Client: The target is a PaaI family thioesterase from Weissella ceti, and the binder is a nanobody, numbered sequentially along its chain.

Target sequence: MTVSKFFHLNAEILTAELVTVTLPITAQTKQPYGVVHGGINALIAEEAASLGANEALKAADRTDVVAVGVDIQTHHLAAVSQGVLEGRATPIHIGGRIQTWKVSIREMITDTPTAFSTVTLTTMPLPK

Starting design: EVQLVESGGGLVQAGGSLRLSCVASGINIKNKLMAWYRQPPGNERDWVATIYNGRIYYADSVKGRFTVSRDNAKNTLYLQMNSLEPEDTATYYCWDKKYKIWGQGTLVTVSS

Modelled complex:
Amino acid sequence: MTVSKFFHLNAEILTAELVTVTLPITAQTKQPYGVVHGGINALIAEEAASLGANEALKAADRTDVVAVGVDIQTHHLAAVSQGVLEGRATPIHIGGRIQTWKVSIREMITDTPTAFSTVTLTTMPLPK
Amino acid sequence: EVQLVESGGGLVQAGGSLRLSCVASGINIKNKLMAWYRQPPGNERDWVATIYNGRIYYADSVKGRFTVSRDNAKNTLYLQMNSLEPEDTATYYCWDKKYKIWGQGTLVTVSS
């Protein structure tokens, strides 16, 4: 059971220029007071940015490496308790070793913004 | 004028099934974000399910028991409700995101 399967994270758009992922709000995503746990925003941001970074590596014919997260900063905005979270990741900078992505997260039915994140990633060699 | 009209509610015993319809007029619902909500007596309105393009999402409480579908030719959104429980008793509403409109609702009562 992967994190993506456990939380039903699905990539809806998956390119080097734009990634969208969705995560339905469930009991497993909530903190004890009934709103989405703030860490779920960070999870979405990490997933969306990692997917985008790997797409950028593929587009640059860098199939010998994988993107790995170095840093994530998440600014939590409105709290929500139901619906579907959507993260939209776009690149800020794609370098040879370091990529920086921004991720906007919202509850997609009401358009309520729940977070904004920046994610810094580096490359790691794939095992042979 | 954009309107959503729900129908198909009624009284059903626990374990039973109902199919709700939401007929849209003044809007083409194809590929649009549409949702089902419900309001239990004396409570706030709860999200039930959402359809957007070919993607369908469900609340925990209904996943595996309820199914959303869309008939573009009839401009109608459906909610098939199986294995109904007394906790499913509520007024069910159709919601359209583009115009932010609700239907009038259809009452579902599930008796034990």

How does it sit?

Consultant: All structures and outcomes here are computed, not measured, with binding judged by a model's interface score. The binder's L33, W47, T50, W95 and K97 surround I109 in a target loop, and its L33 and Y52 touch the neighbouring M108. In CDR2, R55 and Y57 meet the target's strands around E12, T22 and V84. From the framework, W47 also lies against the target's Q82 to V84, and D60 reaches T26 and A27.

Client: What happens with R55->H and K97->W in the binder?

Consultant: Predicted affinity is far lower, and no reliable pose emerges. Originally R55 forms a salt bridge with the target's E12, while K97 in CDR3 forms one with D111 and hydrogen-bonds to the M108 backbone. Both positive charges go at once, so neither replacement can be blamed alone.

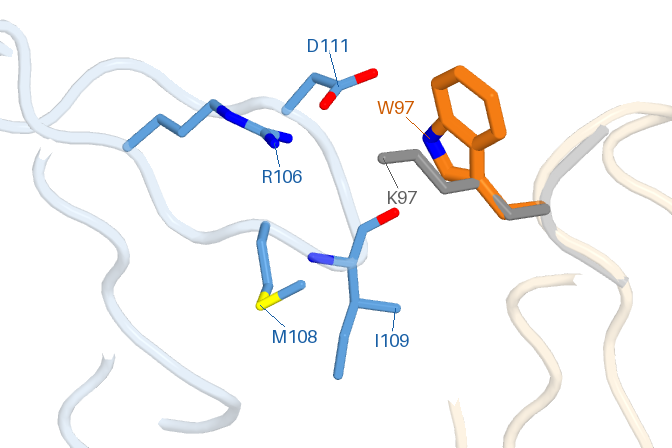
K97->W overlaid on the earlier pose near R106, M108, I109 and D111, with the old side chain gray, the new orange and target residues blue. Dashes in these pictures mark polar contacts in a single prediction; the text counts only contacts that most of the models share.

Client: And R55->Y with Y57->V?

Consultant: This variant is far inferior by the score and cannot be placed with confidence. Tyrosine lacks arginine's charge, and valine cannot reproduce Y57's hydrogen bonds to the target's E12 and T22. Either loss could matter.

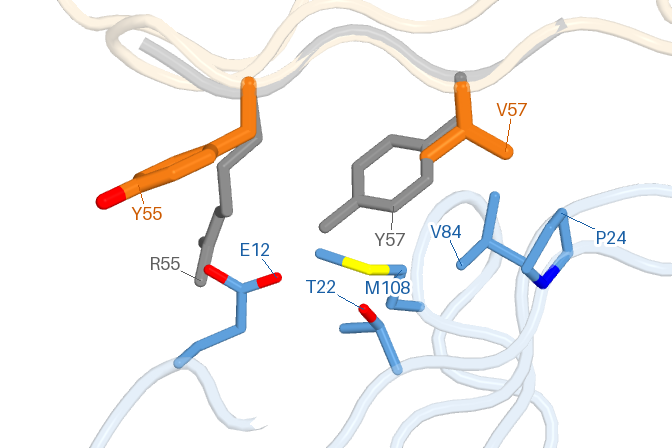
R55->Y and Y57->V overlaid on the earlier pose near E12, T22 and V84.

Client: What about Y57->S alone?

Consultant: Predicted affinity falls sharply, with no dependable pose. Serine keeps a hydroxyl but lacks the ring that rests on the target's T22 and V84, suggesting that this position needs reach and bulk.

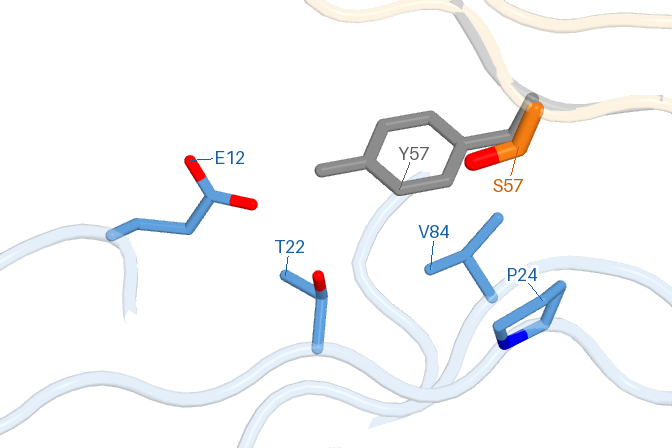
Y57->S overlaid on the earlier pose near E12, T22, P24 and V84.

Client: How do L33->R and Y57->K fare?

Consultant: They are far inferior by the score, and the pose is uncertain. L33 in CDR1 normally lies on the target's hydrophobic M108 and I109, an awkward place for a charge. Lysine also removes the ring at 57, so the causes are entangled.

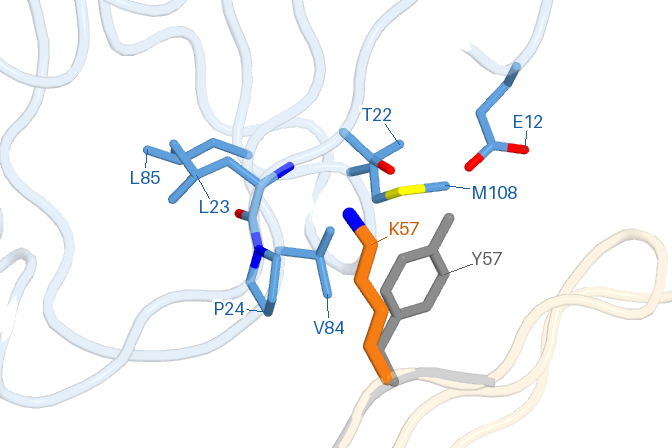
Y57->K overlaid on the earlier pose near E12, T22, P24 and V84.

Client: T50->I with K97->R?

Consultant: Much lower predicted affinity, without a trustworthy pose. Both original residues touch the target's I109. Arginine preserves the charge, but its larger head, or the bulkier isoleucine in CDR2, may crowd that loop.

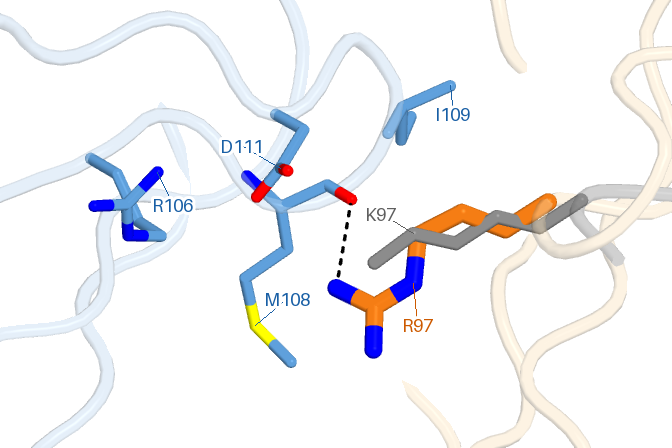
K97->R near R106, M108, I109 and D111.

Client: What does Y57->N with K97->L give?

Consultant: A variant far inferior by the score, with no convincing placement. Asparagine lacks the ring that covers the target's T22 and V84, and leucine cannot pair with D111. Their separate costs are unknown.

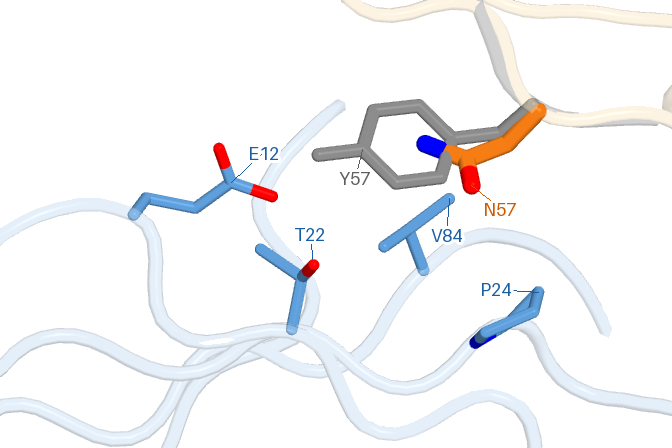
Y57->N overlaid on the earlier pose near E12, T22, P24 and V84.

Client: And Y99->N in CDR3?

Consultant: Predicted affinity is essentially unchanged. Neither residue touches the target consistently, which probably explains the tolerance. The starting sequence remains the working design.

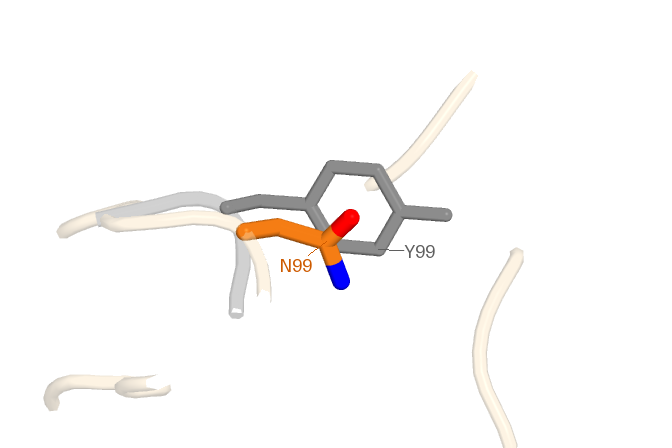
Y99->N, with no target residue close enough to draw.

Client: What about I29->L in CDR1?

Consultant: The two designs are about level by the score, so it is not kept. Position 29 has no lasting target contact either way. Elsewhere, the binder's Y37 picks up the target's I109 while K97 lets go of it.

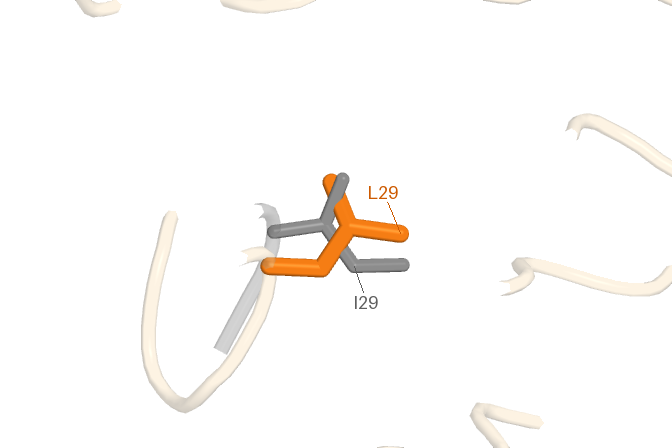
I29->L, with no target residue near enough to show.

Client: How does R55->Y do by itself?

Consultant: Predicted affinity is far lower, and no firm pose is found. This replacement alone is enough to do the damage, most likely because a neutral ring cannot replace the salt bridge to the target's E12.

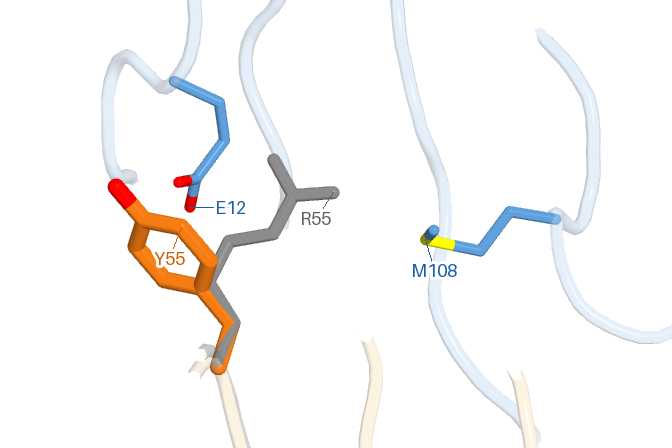
R55->Y overlaid on the earlier pose near E12 and M108.

Client: And Y52->W with R55->I?

Consultant: The pair is far inferior by the score and leaves the pose unresolved. Isoleucine offers the target's E12 no countercharge. Tryptophan adds bulk where Y52 meets M108, but its own effect is hidden.

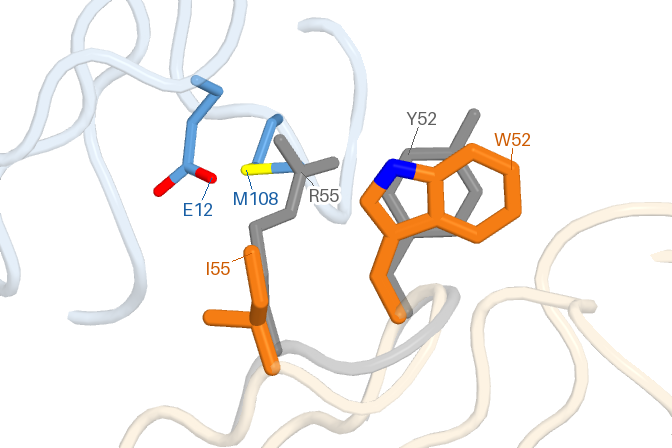
Y52->W and R55->I overlaid on the earlier pose near E12 and M108.

Client: What comes of I29->L with Y52->N?

Consultant: Predicted affinity is higher, and this becomes the working design. N52 still touches the target's M108. The binder's A35 and Y37 gain contact with I109, while W47 loses it. Since I29->L alone changes little, the smaller residue at 52 plausibly lets the loop settle differently, though it is not tested alone.

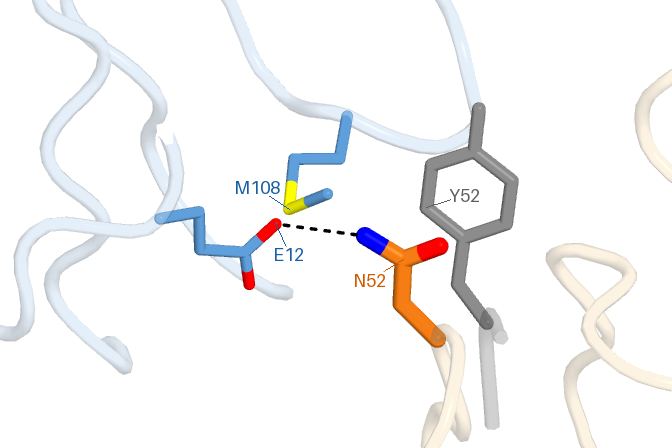
Y52->N near E12 and M108.

Client: From there, L33->I with R55->Y?

Consultant: By the score, that is far inferior. Y55 touches the target's N10 and E12, but loses the hydrogen bond to N10 and salt bridge to E12 that R55 makes in the working design. I33 keeps M108 but loses I109. Contact with E12 seems a poor substitute for charge pairing, although both replacements may contribute.

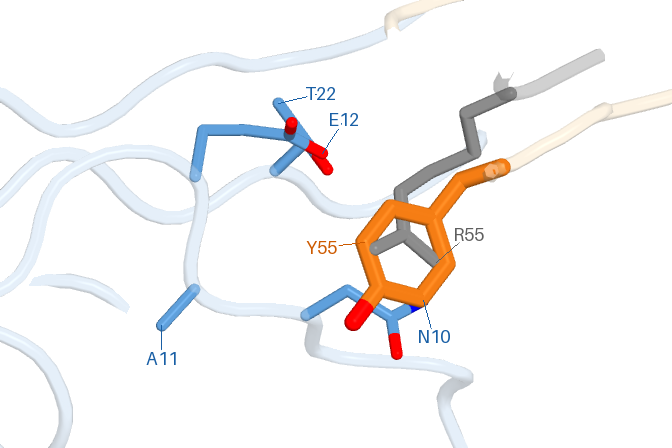
R55->Y near N10, A11, E12 and T22.

Client: And L29->I with N52->D?

Consultant: Predicted affinity stays about the same, and the working design stands. Position 29 remains out of steady contact, and aspartate touches the target's M108 as asparagine does. Either small polar residue appears acceptable there.

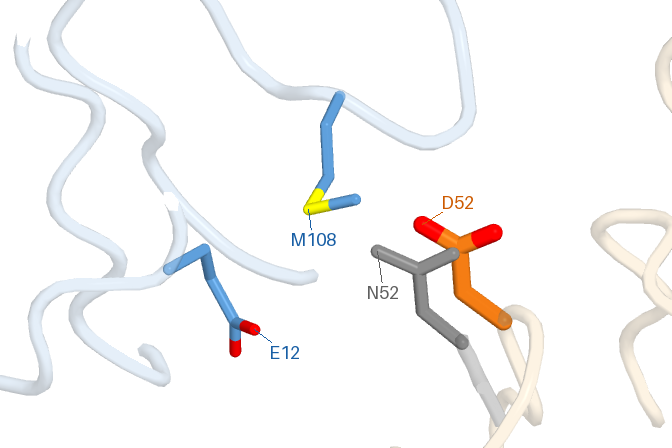
N52->D near E12 and M108.

Client: What about A35->D in CDR1?

Consultant: Predicted affinity drops steeply, and the model finds no secure pose. A35 sits against the target's I109, so aspartate would probably bury a charge against a hydrophobic side chain.

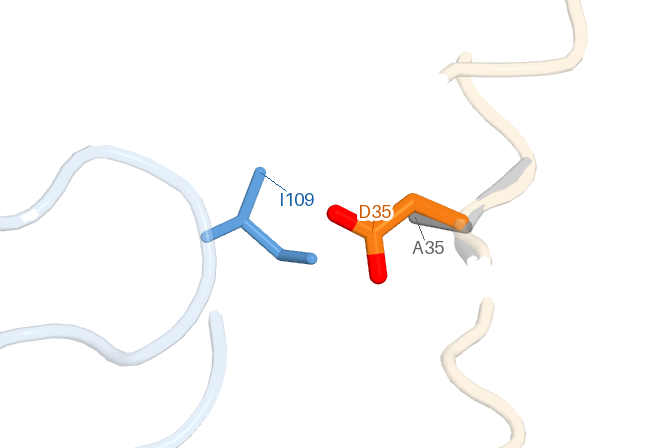
A35->D overlaid on the earlier pose near I109.

Client: How about T50->I with R55->K?

Consultant: It is inferior by the score. K55 keeps the salt bridge to the target's E12 but loses N10. I50 adds V84 to its I109 contact, yet the binder's L33 and A35 lose I109. Crowding at 50 would fit both variants carrying this isoleucine, but lysine's shorter reach could also contribute.

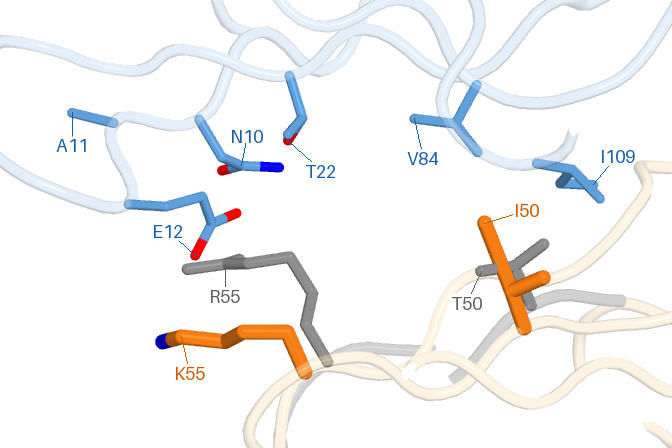
T50->I and R55->K near N10, E12, V84 and I109.

Client: And Y57->V on its own?

Consultant: Predicted affinity is much lower, with no credible pose. In the working design, Y57 spans the target's T22, P24 and V84 and hydrogen-bonds to E12 and T22. Valine is hydrophobic but presumably too short to cover that surface.

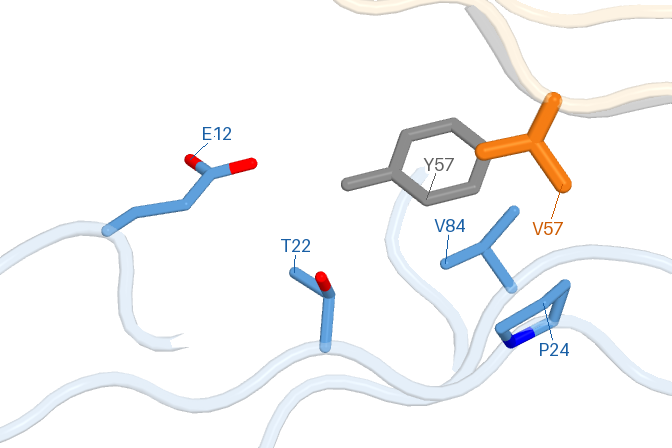
Y57->V overlaid on the earlier pose near E12, T22, P24 and V84.

Client: What do N53->H and G54->R do in CDR2?

Consultant: The variant is superior by the score and becomes the working design. Neither original residue has a steady target contact. Now R54 hydrogen-bonds to the target's backbone at A11 and E12, while H53 only grazes E12. That hints at arginine as the main contributor, but no variant separates them.

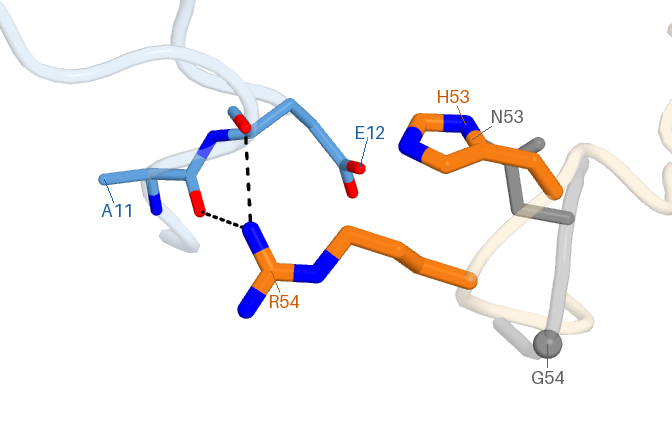
N53->H and G54->R near A11 and E12.

Client: And Y57->W?

Consultant: Predicted affinity is higher, so it is carried forward. Tryptophan gives up tyrosine's hydrogen bonds to the target's E12 and T22, but keeps T22, P24 and V84 covered and reaches M108. Nearby, the binder's R55 gains packing against E12 and R54 loses its bond to A11. Given the results with serine and valine, a broad ring seems to matter more than the hydroxyl.

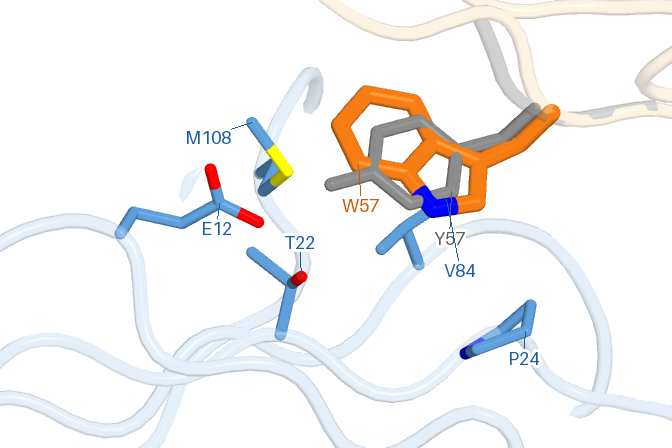
Y57->W near E12, T22, P24, V84 and M108.

Client: Which design is best overall?

Consultant: That one, combining I29->L, Y52->N, N53->H, G54->R and Y57->W. It is far superior to the start by the score, and its interface is confidently predicted.

Final design: EVQLVESGGGLVQAGGSLRLSCVASGINLKNKLMAWYRQPPGNERDWVATINHRRIWYADSVKGRFTVSRDNAKNTLYLQMNSLEPEDTATYYCWDKKYKIWGQGTLVTVSS

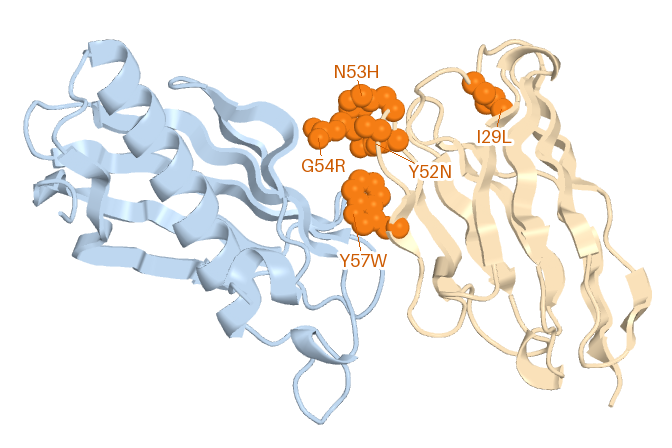
The final complex, with the target pale blue, the binder pale orange and side chains that differ from the start as orange spheres.

Client: So what does this target want from a binder?

Consultant: The predictions favor positive charge at the target's E12, supplied by R54 and R55, and a large aromatic residue at binder position 57 across T22, P24, V84 and M108. They favor uncharged packing around the target's I109 from L33, A35, Y37, T50 and W95, with a small polar residue acceptable at 52.

The binder's K97 and K100 pair with the target's D111, while W47 and D60 hold the loops around Q82 and T26, though none of these four is tested alone. Binder positions 29 and 99 tolerate the replacements tried.

The predictions argue against removing the charge at 55, shrinking the side chain at 57, or placing an acid at 35 against the target's I109.